Engineer: The target is the putative phosphinothricin acetyltransferase YwnH from Rhodobacterales.

Target sequence: MSKLSIRPGASADIRQVADLLNEIIAAGGTTALTEPMTRDALEGWLFDNADRSTWHVAIDDTGEMLGFQWIGIWPELPPEACDIGTFVKTGRSGLGIGSALFEATKQAAIDLGYDWINANIRADNSGGLAYYQSRGFRDWGQLDNIELADGTKVNKTLKRYDLKD

Starting minibinder: MSEEVKKLFREFYELRKNPQNEDNFPKMSRIAMRLVREYRKSGGKITLEGLSFSSEEEKEVYEFLLERVEAYAEYWR

Modelled complex:
């Protein structure tokens, strides 16, 4: 019986976040990131705009990070919406990690005053599409022929979760 | 900053004025990606220096968009 602890991310978590994220990037196919992130870039992303953003980590009872989830502002989005990023350790999807992260993230988005959460997902990331659909996100748009940093072209699906009825 | 790049920032800002218009999001995303290409072409030399803004909100949108473009050109999305 594994126990899952969900809590806000802190500076001490950056090493494990970097290791996890770069492992996912190296595996490919699930994120638009194609090159490893430095710790400095990751700190910039996760700690910038803290009054409008937050992130949570999923830690097991051995102290291993199994995932993290971020929400925050994004230039294409209106001020009432946040963007979301979800990253779960390879081989651990389907164990309720993403569900536990989203419960904390949903409450945090409400507390921050957002009306809805945007998910911008590679159309070929079937696991990510299924995850957000299972959380109650609905399709609202798409982006075609998006070029990633490595020159790869992908389509993207836009899904949203409404925090207000 | 070139006139084409200035036009892209202006177009992004104009689209963002109507954030409830869902057709605007794909257009803004395409502009942001074009700005990433222009940023790479310039060798990372796009700057807002010397621009005048009609409001603090316009300045904040331009700064935020440039920050995204810089992050994406190096490590992001």
């Amino acid at each position: 019986m594994s126990k899952l602890s969900i809590r806000p991310g802190a500076s001490a978590d950056i090493r494990q976040v970097a290791d996890l994220l770069n492992e996912i990037i190296a595996a490919g196919g699930t994120t638009a990131l194609t090159e490893p992130m430095t710790r400095d870039a990751l700190e910039g992303w996760l700690f910038d705009n803290a009054d409008r953003s937050t992130w949570h980590v999923a830690i097991d009872d051995t102290g291993e990070m199994l995932g993290f989830q971020w929400i925050g502002i994004w230039p294409e989005l209106p001020p009432e919406a946040c963007d979301i990023g979800t990253f779960v350790k390879t081989g651990r999807s389907g164990l309720g990690i993403g569900s536990a992260l989203f419960e904390a993230t949903k409450q945090a988005a409400i507390d921050l005053g957002y009306d809805w959460i945007n998910a911008n997902i590679r159309a070929d990331n079937s696991g990510g599409l299924a995850y957000y659909q299972s959380r109650g996100f609905r399709d609202w748009g798409q982006l075609d022929n998006i070029e990633l940093a490595d020159g790869t072209k992908v389509n993207k699906t836009l899904k949203r979760y409404d925090l207000k009825d | 900053m070139s006139e084409e790049v200035k036009k892209l920032f202006r177009e992004f800002y104009e689209l963002r004025k109507n954030p409830q218009n869902e057709d605007n999001f794909p257009k803004m995303s395409r502009i942001a990606m074009r700005l990433v290409r222009e940023y790479r072409k310039s060798g990372g030399k796009i700057t807002l220096e010397g621009l005048s803004f009609s409001s603090e909100e316009e300045k904040e949108v331009y700064e935020f968009l440039l920050e995204r473009v810089e992050a994406y050109a190096e490590y992001w999305r």

Every structure and binding outcome here is a computed prediction, and none comes from an experiment.

The first step is Pro19Glu, in the loop after the binder's first helix. What happens?

Analyst: The predicted effect is negative. Pro19 rests against the target's Pro78, whereas the glutamate variant cannot be placed on the target reliably. Losing a rigid, nonpolar ring may loosen both the loop and that contact. The starting sequence remains the working design.

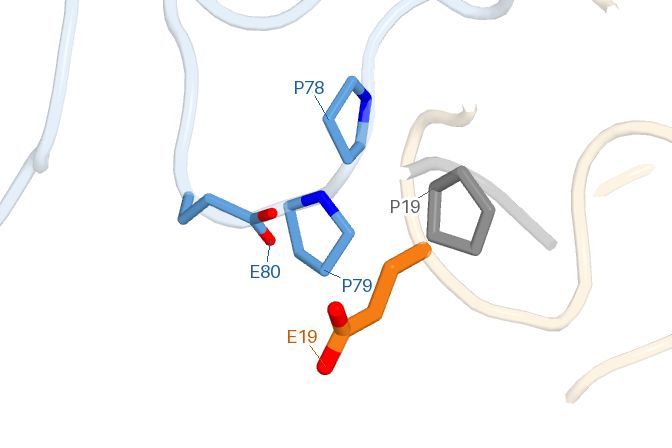
Pro19Glu laid onto the earlier pose near target Pro78, Pro79 and Glu80, with the old side chain gray, the new one orange and target residues blue. Here and below, any dashes link polar atoms that lie close in one sampled model; the text follows the consensus of the predictions, so the two can differ.

Engineer: What about Pro26Ser, in the second helix?

Analyst: It is predicted to bind better and becomes the working design. Proline lies against target Leu143, while serine only grazes Leu143 and Ile146. Elsewhere, binder Gln20 gains contact with target Trp116 and a hydrogen bond to Arg160, and binder Glu22 reaches target Gly141, although binder Arg37 stops packing against target Glu147. Removing proline may let the helix and preceding loop settle more comfortably.

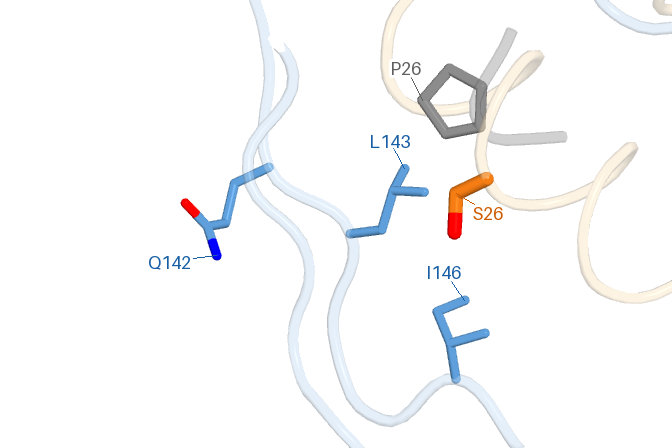
Pro26Ser beside target Gln142, Leu143 and Ile146.

Engineer: Next is Arg37Asn/Arg40Phe/Arg68Asn, across the second and third helices.

Analyst: The predicted effect is negative, so we keep none of them. Arg37 and Arg40 form salt bridges with target Glu147 and Glu35, and Arg68 leans on target Trp74 and Pro75. The variant has no dependable placement. Removing positive charges facing acidic residues is a plausible cause, but no single swap can be blamed.

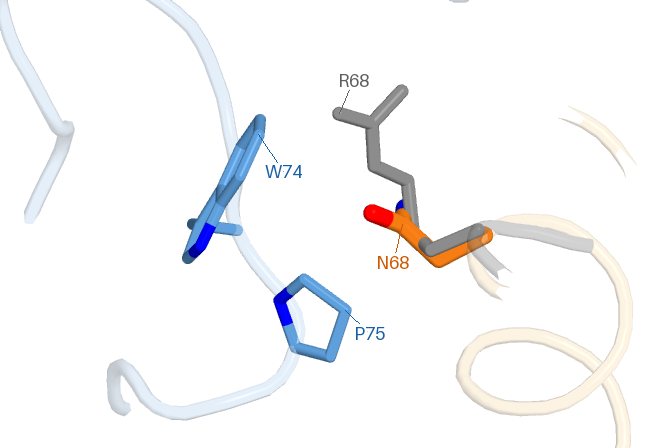
Arg68Asn beside target Trp74 and Pro75.

Engineer: How does Ser29Glu fare, in the second helix?

Analyst: It is predicted to bind far better, and we carry it forward. Serine only brushes target Glu76 and Leu143. The longer glutamate forms a salt bridge with target Lys156, hydrogen-bonds to Asn120 and lies against Ile146. It also sits near the like charge of Glu76, but its new partners apparently outweigh that repulsion.

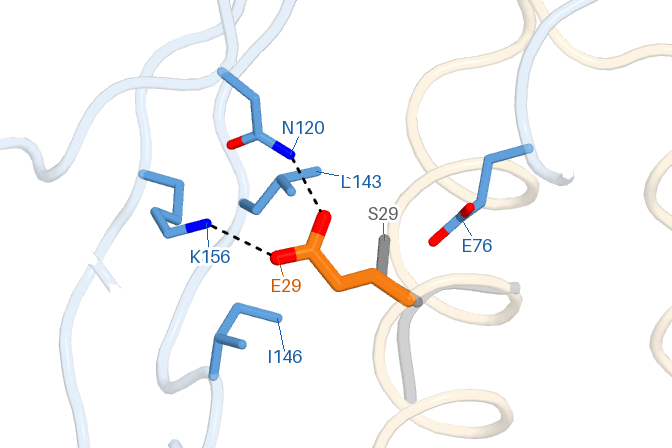
Ser29Glu among target Glu76, Asn120, Leu143, Ile146 and Lys156.

Engineer: And Glu67Lys, in the third helix?

Analyst: Predicted binding is about the same. Glu67 has no lasting target contact in the working design. Lysine makes a salt bridge to target Asp48, but the one between binder Arg40 and target Glu35 disappears, so the two may cancel. Glu67 stays.

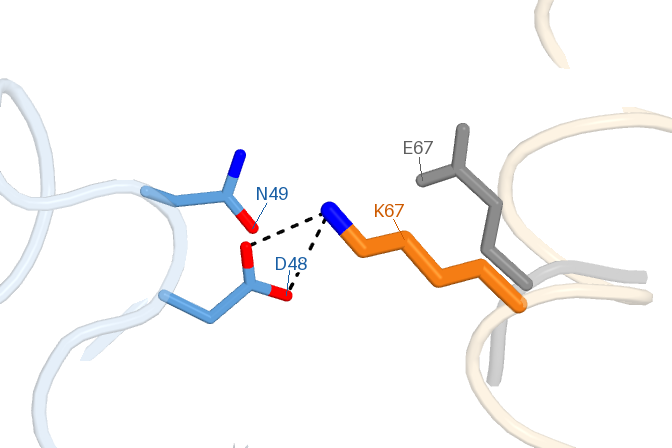
Glu67Lys near target Asp48 and Asn49.

Engineer: Now take Glu22Asp/Met28Tyr/Arg77Ile, in the second helix and the tail.

Analyst: Together they have a strongly negative predicted effect and are dropped. Glu22 lies along target Gly141 and Gln142, hydrogen-bonding to the latter's backbone. Met28 touches target Glu76, and Arg77 makes a backbone-to-backbone hydrogen bond with target Pro36. No trustworthy complex emerges for the variant, so whether shorter reach, added bulk or lost charge matters most is unresolved.

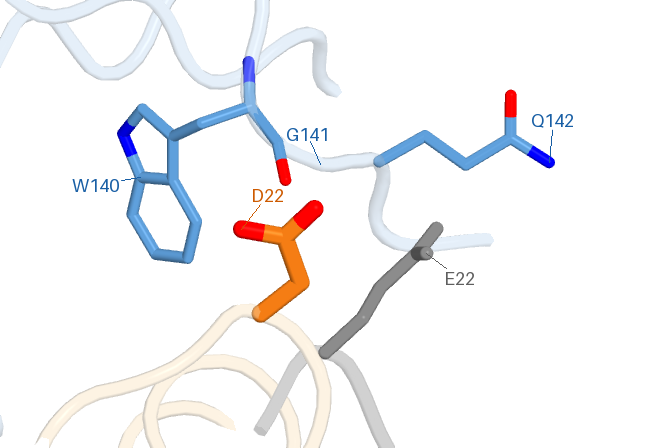
Glu22Asp beside target Trp140, Gly141 and Gln142.

Engineer: What does Met28Asn/Arg68Trp/Arg77Val do?

Analyst: This variant is predicted to bind worse, leaving the working design unchanged. Asparagine keeps little of methionine's contact with target Glu76. Tryptophan meets target Trp74 and Pro75, as arginine does, while valine loses the backbone bond to target Pro36. Binder Arg30 also loses its bond to the backbone of target Asn145. These small losses may add up.

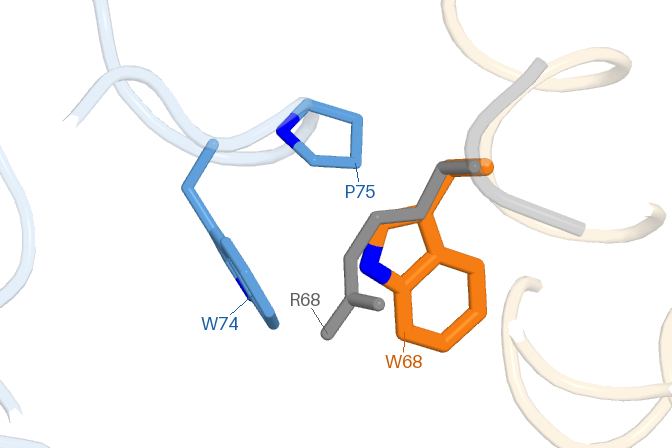
Arg68Trp against target Trp74 and Pro75.

Engineer: Then comes Ala32Leu/Arg68Ala/Trp76Gln, in the second helix, third helix and tail.

Analyst: The predicted effect is positive, and all three enter the working design. Ala32 scarcely reaches target Glu76, whereas leucine sets a nonpolar side chain against target Trp74. Alanine at 68 still meets Trp74 and Pro75, so that contact needs no long side chain. Gln76 gives up tryptophan's contacts with target Leu33 and Ala149 and just skims Thr38. Binder Glu29 gains packing and a backbone hydrogen bond with target Glu76, and binder Arg37 bonds to the backbone of target Glu147. The helices may seat more snugly, but the credit belongs to the set.

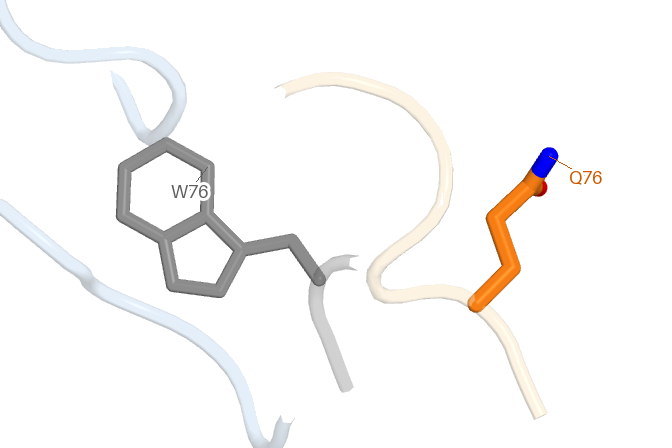
Trp76Gln with the old binder laid onto the new pose and no target residue near enough to draw.

Engineer: What follows from Phe12Arg/Glu22Gly/Leu32Asn, in the first two helices?

Analyst: Predicted binding is much worse, and the set is discarded. Phe12 covers target Pro75 and Glu76, Glu22 engages Gly141 and the Gln142 backbone, and Leu32 meets Trp74. The variant's position on the target is uncertain. Polar replacements probably suit the Trp74 and Pro75 surface poorly, and glycine may weaken the helix.

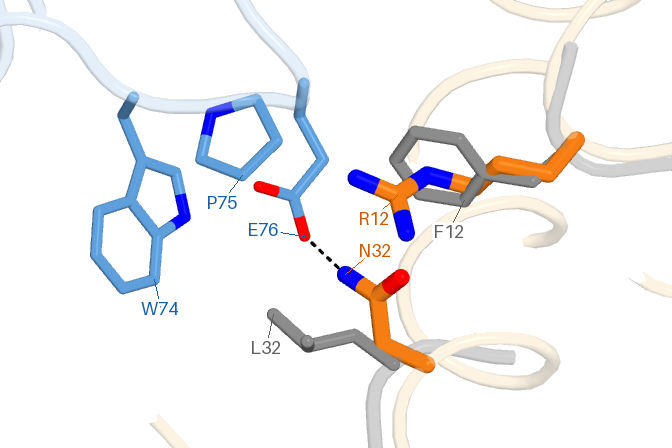
Phe12Arg and Leu32Asn near target Trp74, Pro75 and Glu76.

Engineer: Does Arg30Lys, in the second helix, change anything?

Analyst: The predicted effect is neutral, so Arg30 stays. Arginine hydrogen-bonds to the backbones of target Asp144 and Asn145 and lies against Ile146. Lysine keeps all but the Asn145 bond, while the binder's tail picks up contacts with target Trp45, Thr34 and Ala149. Either long, positive side chain seems adequate here.

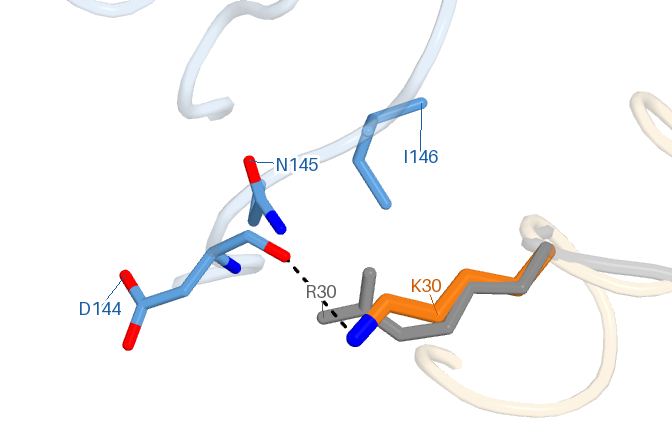
Arg30Lys beside target Asp144, Asn145 and Ile146.

Engineer: What about Phe64Trp, in the third helix?

Analyst: It is predicted to bind worse and is set aside. Both rings contact target Ile73, Trp74 and Pro75, so the contacts do not explain the loss. The larger ring may simply fit less comfortably.

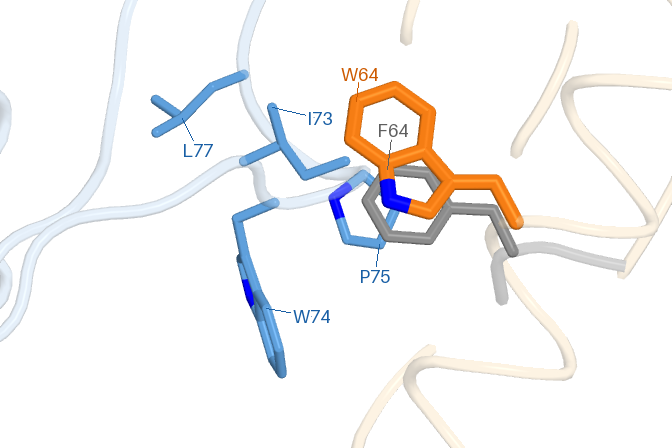
Phe64Trp near target Ile73, Trp74, Pro75 and Leu77.

Engineer: And Arg37Tyr, back in the second helix?

Analyst: The predicted effect is strongly negative, so Arg37 remains. Arginine lies along target Glu147 and hydrogen-bonds to its backbone, while the tyrosine variant finds no convincing placement. This acidic spot probably prefers a long, flexible, positive donor, which also fits the earlier set containing Arg37Asn.

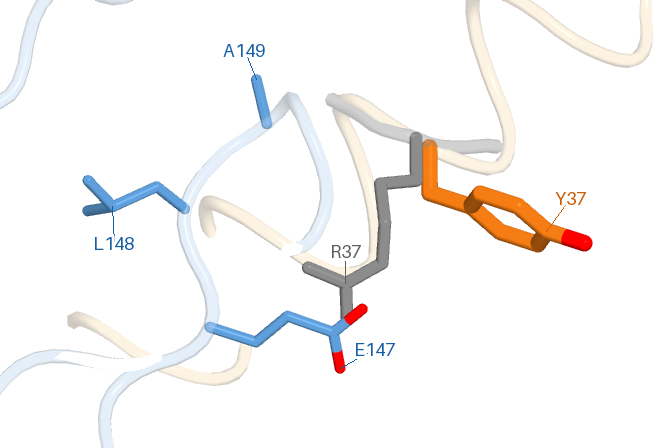
Arg37Tyr laid onto the earlier pose near target Glu147, Leu148 and Ala149.

Engineer: How does Phe64Leu compare?

Analyst: It is predicted to bind about as well, and the working design keeps phenylalanine. Leucine retains target Ile73 and Pro75 but loses Trp74, while binder Leu65 comes into contact with Pro75. An aromatic ring therefore seems dispensable here.

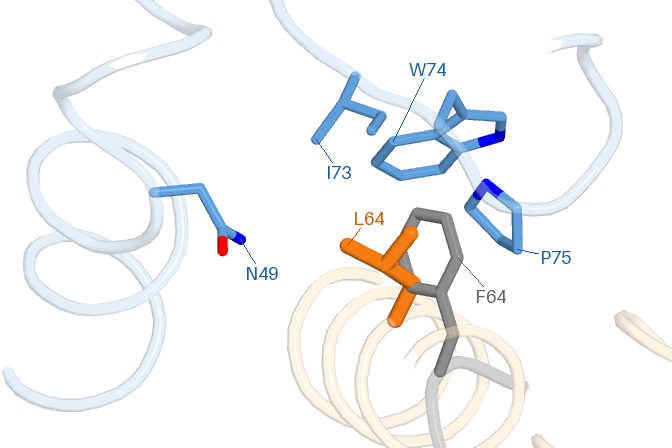
Phe64Leu near target Asn49, Ile73, Trp74 and Pro75.

Engineer: Next is Gln20Asp, in the loop before the second helix.

Analyst: That is predicted to bind far worse and is not kept. Glutamine rests on target Trp116 and hydrogen-bonds to Arg160, but aspartate holds neither. Binder Arg37 also loses its bond to target Glu147, and binder Phe64 its contact with target Trp74. Aspartate's charge could suit Arg160, but its side chain is probably too short.

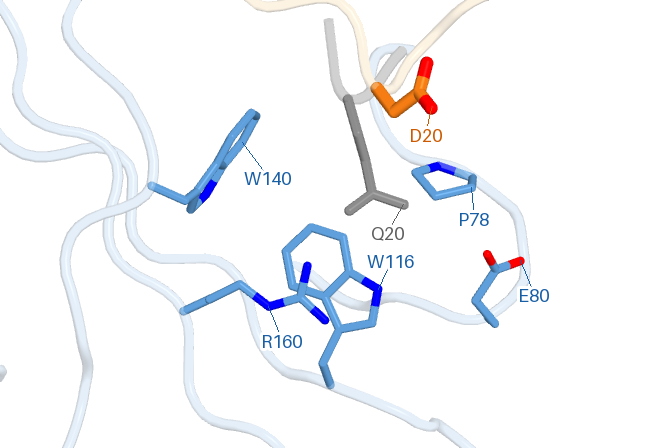
Gln20Asp near target Trp116, Trp140 and Arg160.

Engineer: What happens with Gln20Glu/Glu22Val/Phe64Leu?

Analyst: The predicted effect is positive, making this the working design. Glutamate has glutamine's reach, keeps target Trp116 and forms a salt bridge with Arg160, despite the like charge of nearby Glu80. Val22 keeps target Gly141 and trades the Gln142 backbone bond for nonpolar contact with Trp140. Leu64 again holds target Ile73 and Pro75, with binder Leu65 joining at Pro75. Binder Glu67 gains a hydrogen bond to target Asn49, while binder Leu32 leaves Trp74. Since Phe64Leu alone is neutral, the gain probably comes from position 20, position 22 or both.

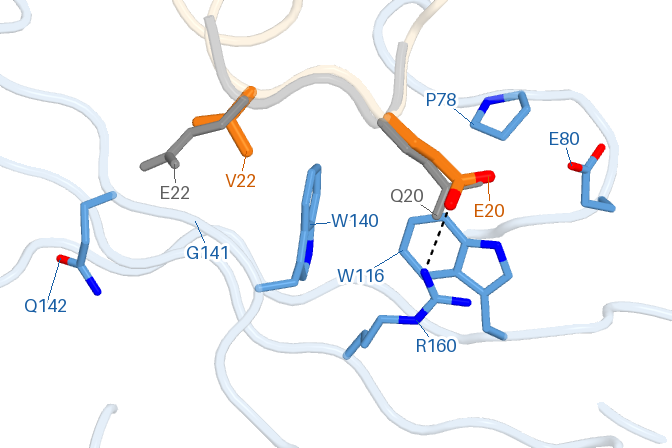
Gln20Glu and Glu22Val near target Glu80, Trp116, Trp140, Gly141 and Arg160.

Engineer: Consider Phe25Trp/Glu29Ser/Leu64Met, in the second and third helices.

Analyst: Much worse binding is predicted, and we drop the set. Trp25 keeps phenylalanine's contacts with target Glu76, Leu77, Trp140, Leu143 and Leu158 and adds Asn118. Met64 matches leucine's contacts. Ser29 hydrogen-bonds to target Glu76 but loses Lys156, Asn120, Leu143 and Ile146, and binder Arg37 lets go of target Glu147. Given the large predicted gain from Ser29Glu alone, its reversal is the likeliest cause, though the others may contribute.

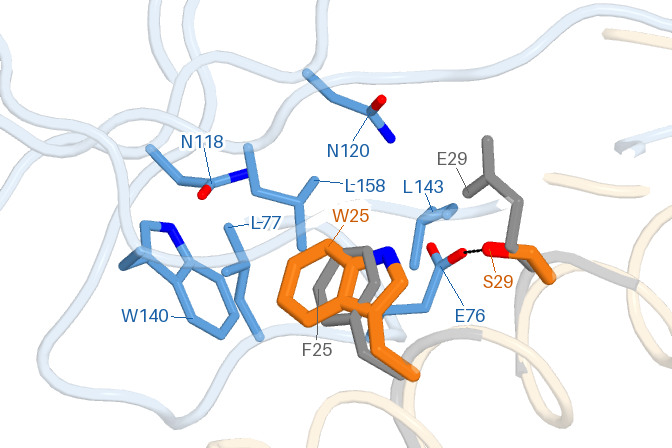
Phe25Trp and Glu29Ser near target Glu76, Leu77, Asn120, Trp140, Leu143 and Leu158.

Engineer: What about Glu20Tyr/Leu65Lys/Ala71Gly, in the loop and third helix?

Analyst: Their predicted effect is strongly negative, so the working design stands. Tyr20 contacts target Pro78 and Trp116 and hydrogen-bonds to Glu80 and Trp116, but the Arg160 salt bridge is gone. Lys65 loses leucine's hold on target Pro75, while Gly71, like alanine, only brushes Met37. The binder shifts, and its Glu67, Ala68 and Tyr72 lose target Asn49, Trp74 and Leu33, respectively. Lost charge pairing and a looser third helix could both contribute.

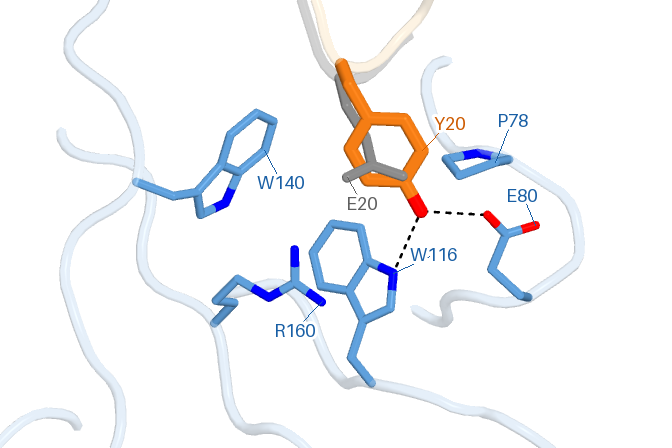
Glu20Tyr near target Pro78, Glu80, Trp116 and Arg160.

Engineer: And Pro19Leu/Phe25Lys/Leu64Asp?

Analyst: The variant is predicted to bind far worse and is not adopted. Leu19 still meets target Pro78, but Lys25 retains only Trp140 from phenylalanine's broad contact, and Asp64 keeps Ile73 while losing Pro75. The binder moves, and its Glu20 leaves target Trp116 and Arg160. Placing charges against largely nonpolar patches is the probable problem, though the swaps are not separated.

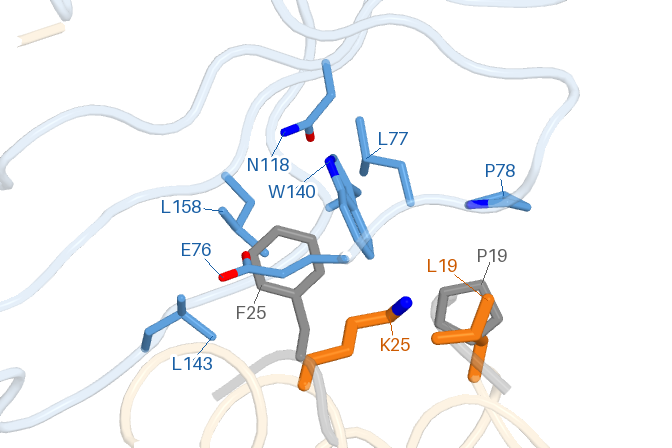
Phe25Lys and Pro19Leu near target Leu77, Pro78, Trp140, Leu143 and Leu158.

Engineer: Which design comes out best overall?

Analyst: The one carrying Gln20Glu/Glu22Val/Pro26Ser/Ser29Glu/Ala32Leu/Phe64Leu/Arg68Ala/Trp76Gln. It is predicted to bind far better than the starting design, with a confidently modelled interface.

Final sequence: MSEEVKKLFREFYELRKNPENVDNFSKMERILMRLVREYRKSGGKITLEGLSFSSEEEKEVYELLLEAVEAYAEYQR

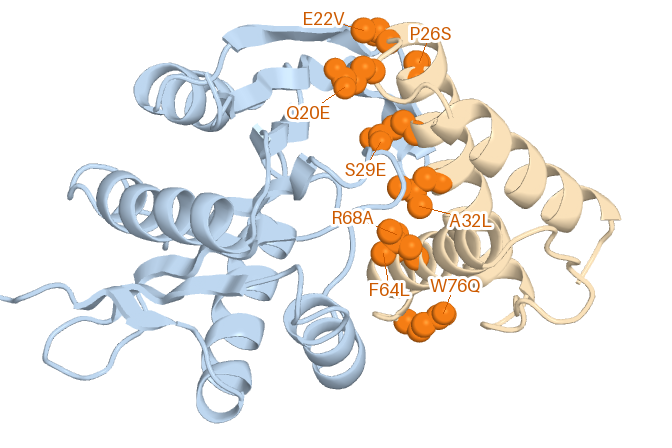
The final complex, with the target pale blue, the binder pale orange and side chains that differ from the start as orange spheres.

Engineer: So what does this target want from a binder?

Analyst: The predictions favor nonpolar cover for the target's loop from Ile73 to Pro78, supplied by binder Phe12, Pro19, Met28, Leu64, Leu65 and Ala68, with binder Arg16 bonding to the loop's backbone. Binder Phe25 spans that loop and the strands carrying target Trp140, Leu143 and Leu158, with Val22 alongside. Position 64 accepts leucine or phenylalanine, and serine is favored over proline at 26.

Around this core, they favor polar side chains with enough reach. Glutamate at binder position 29 meets target Lys156 and Asn120, and is the clearest gain from a single swap. Glutamate or glutamine at 20 reaches target Trp116 and Arg160. Arginine or lysine at 30 and arginine at 37 hold the target's backbone between Asp144 and Glu147.

They disfavor glutamate at 19, short side chains at 20 and 29, tyrosine at 37 and tryptophan at 64. On weaker evidence from combined swaps, they also argue against charges at 12, 25, 64 and 65, where the binder meets the target's largely nonpolar surface.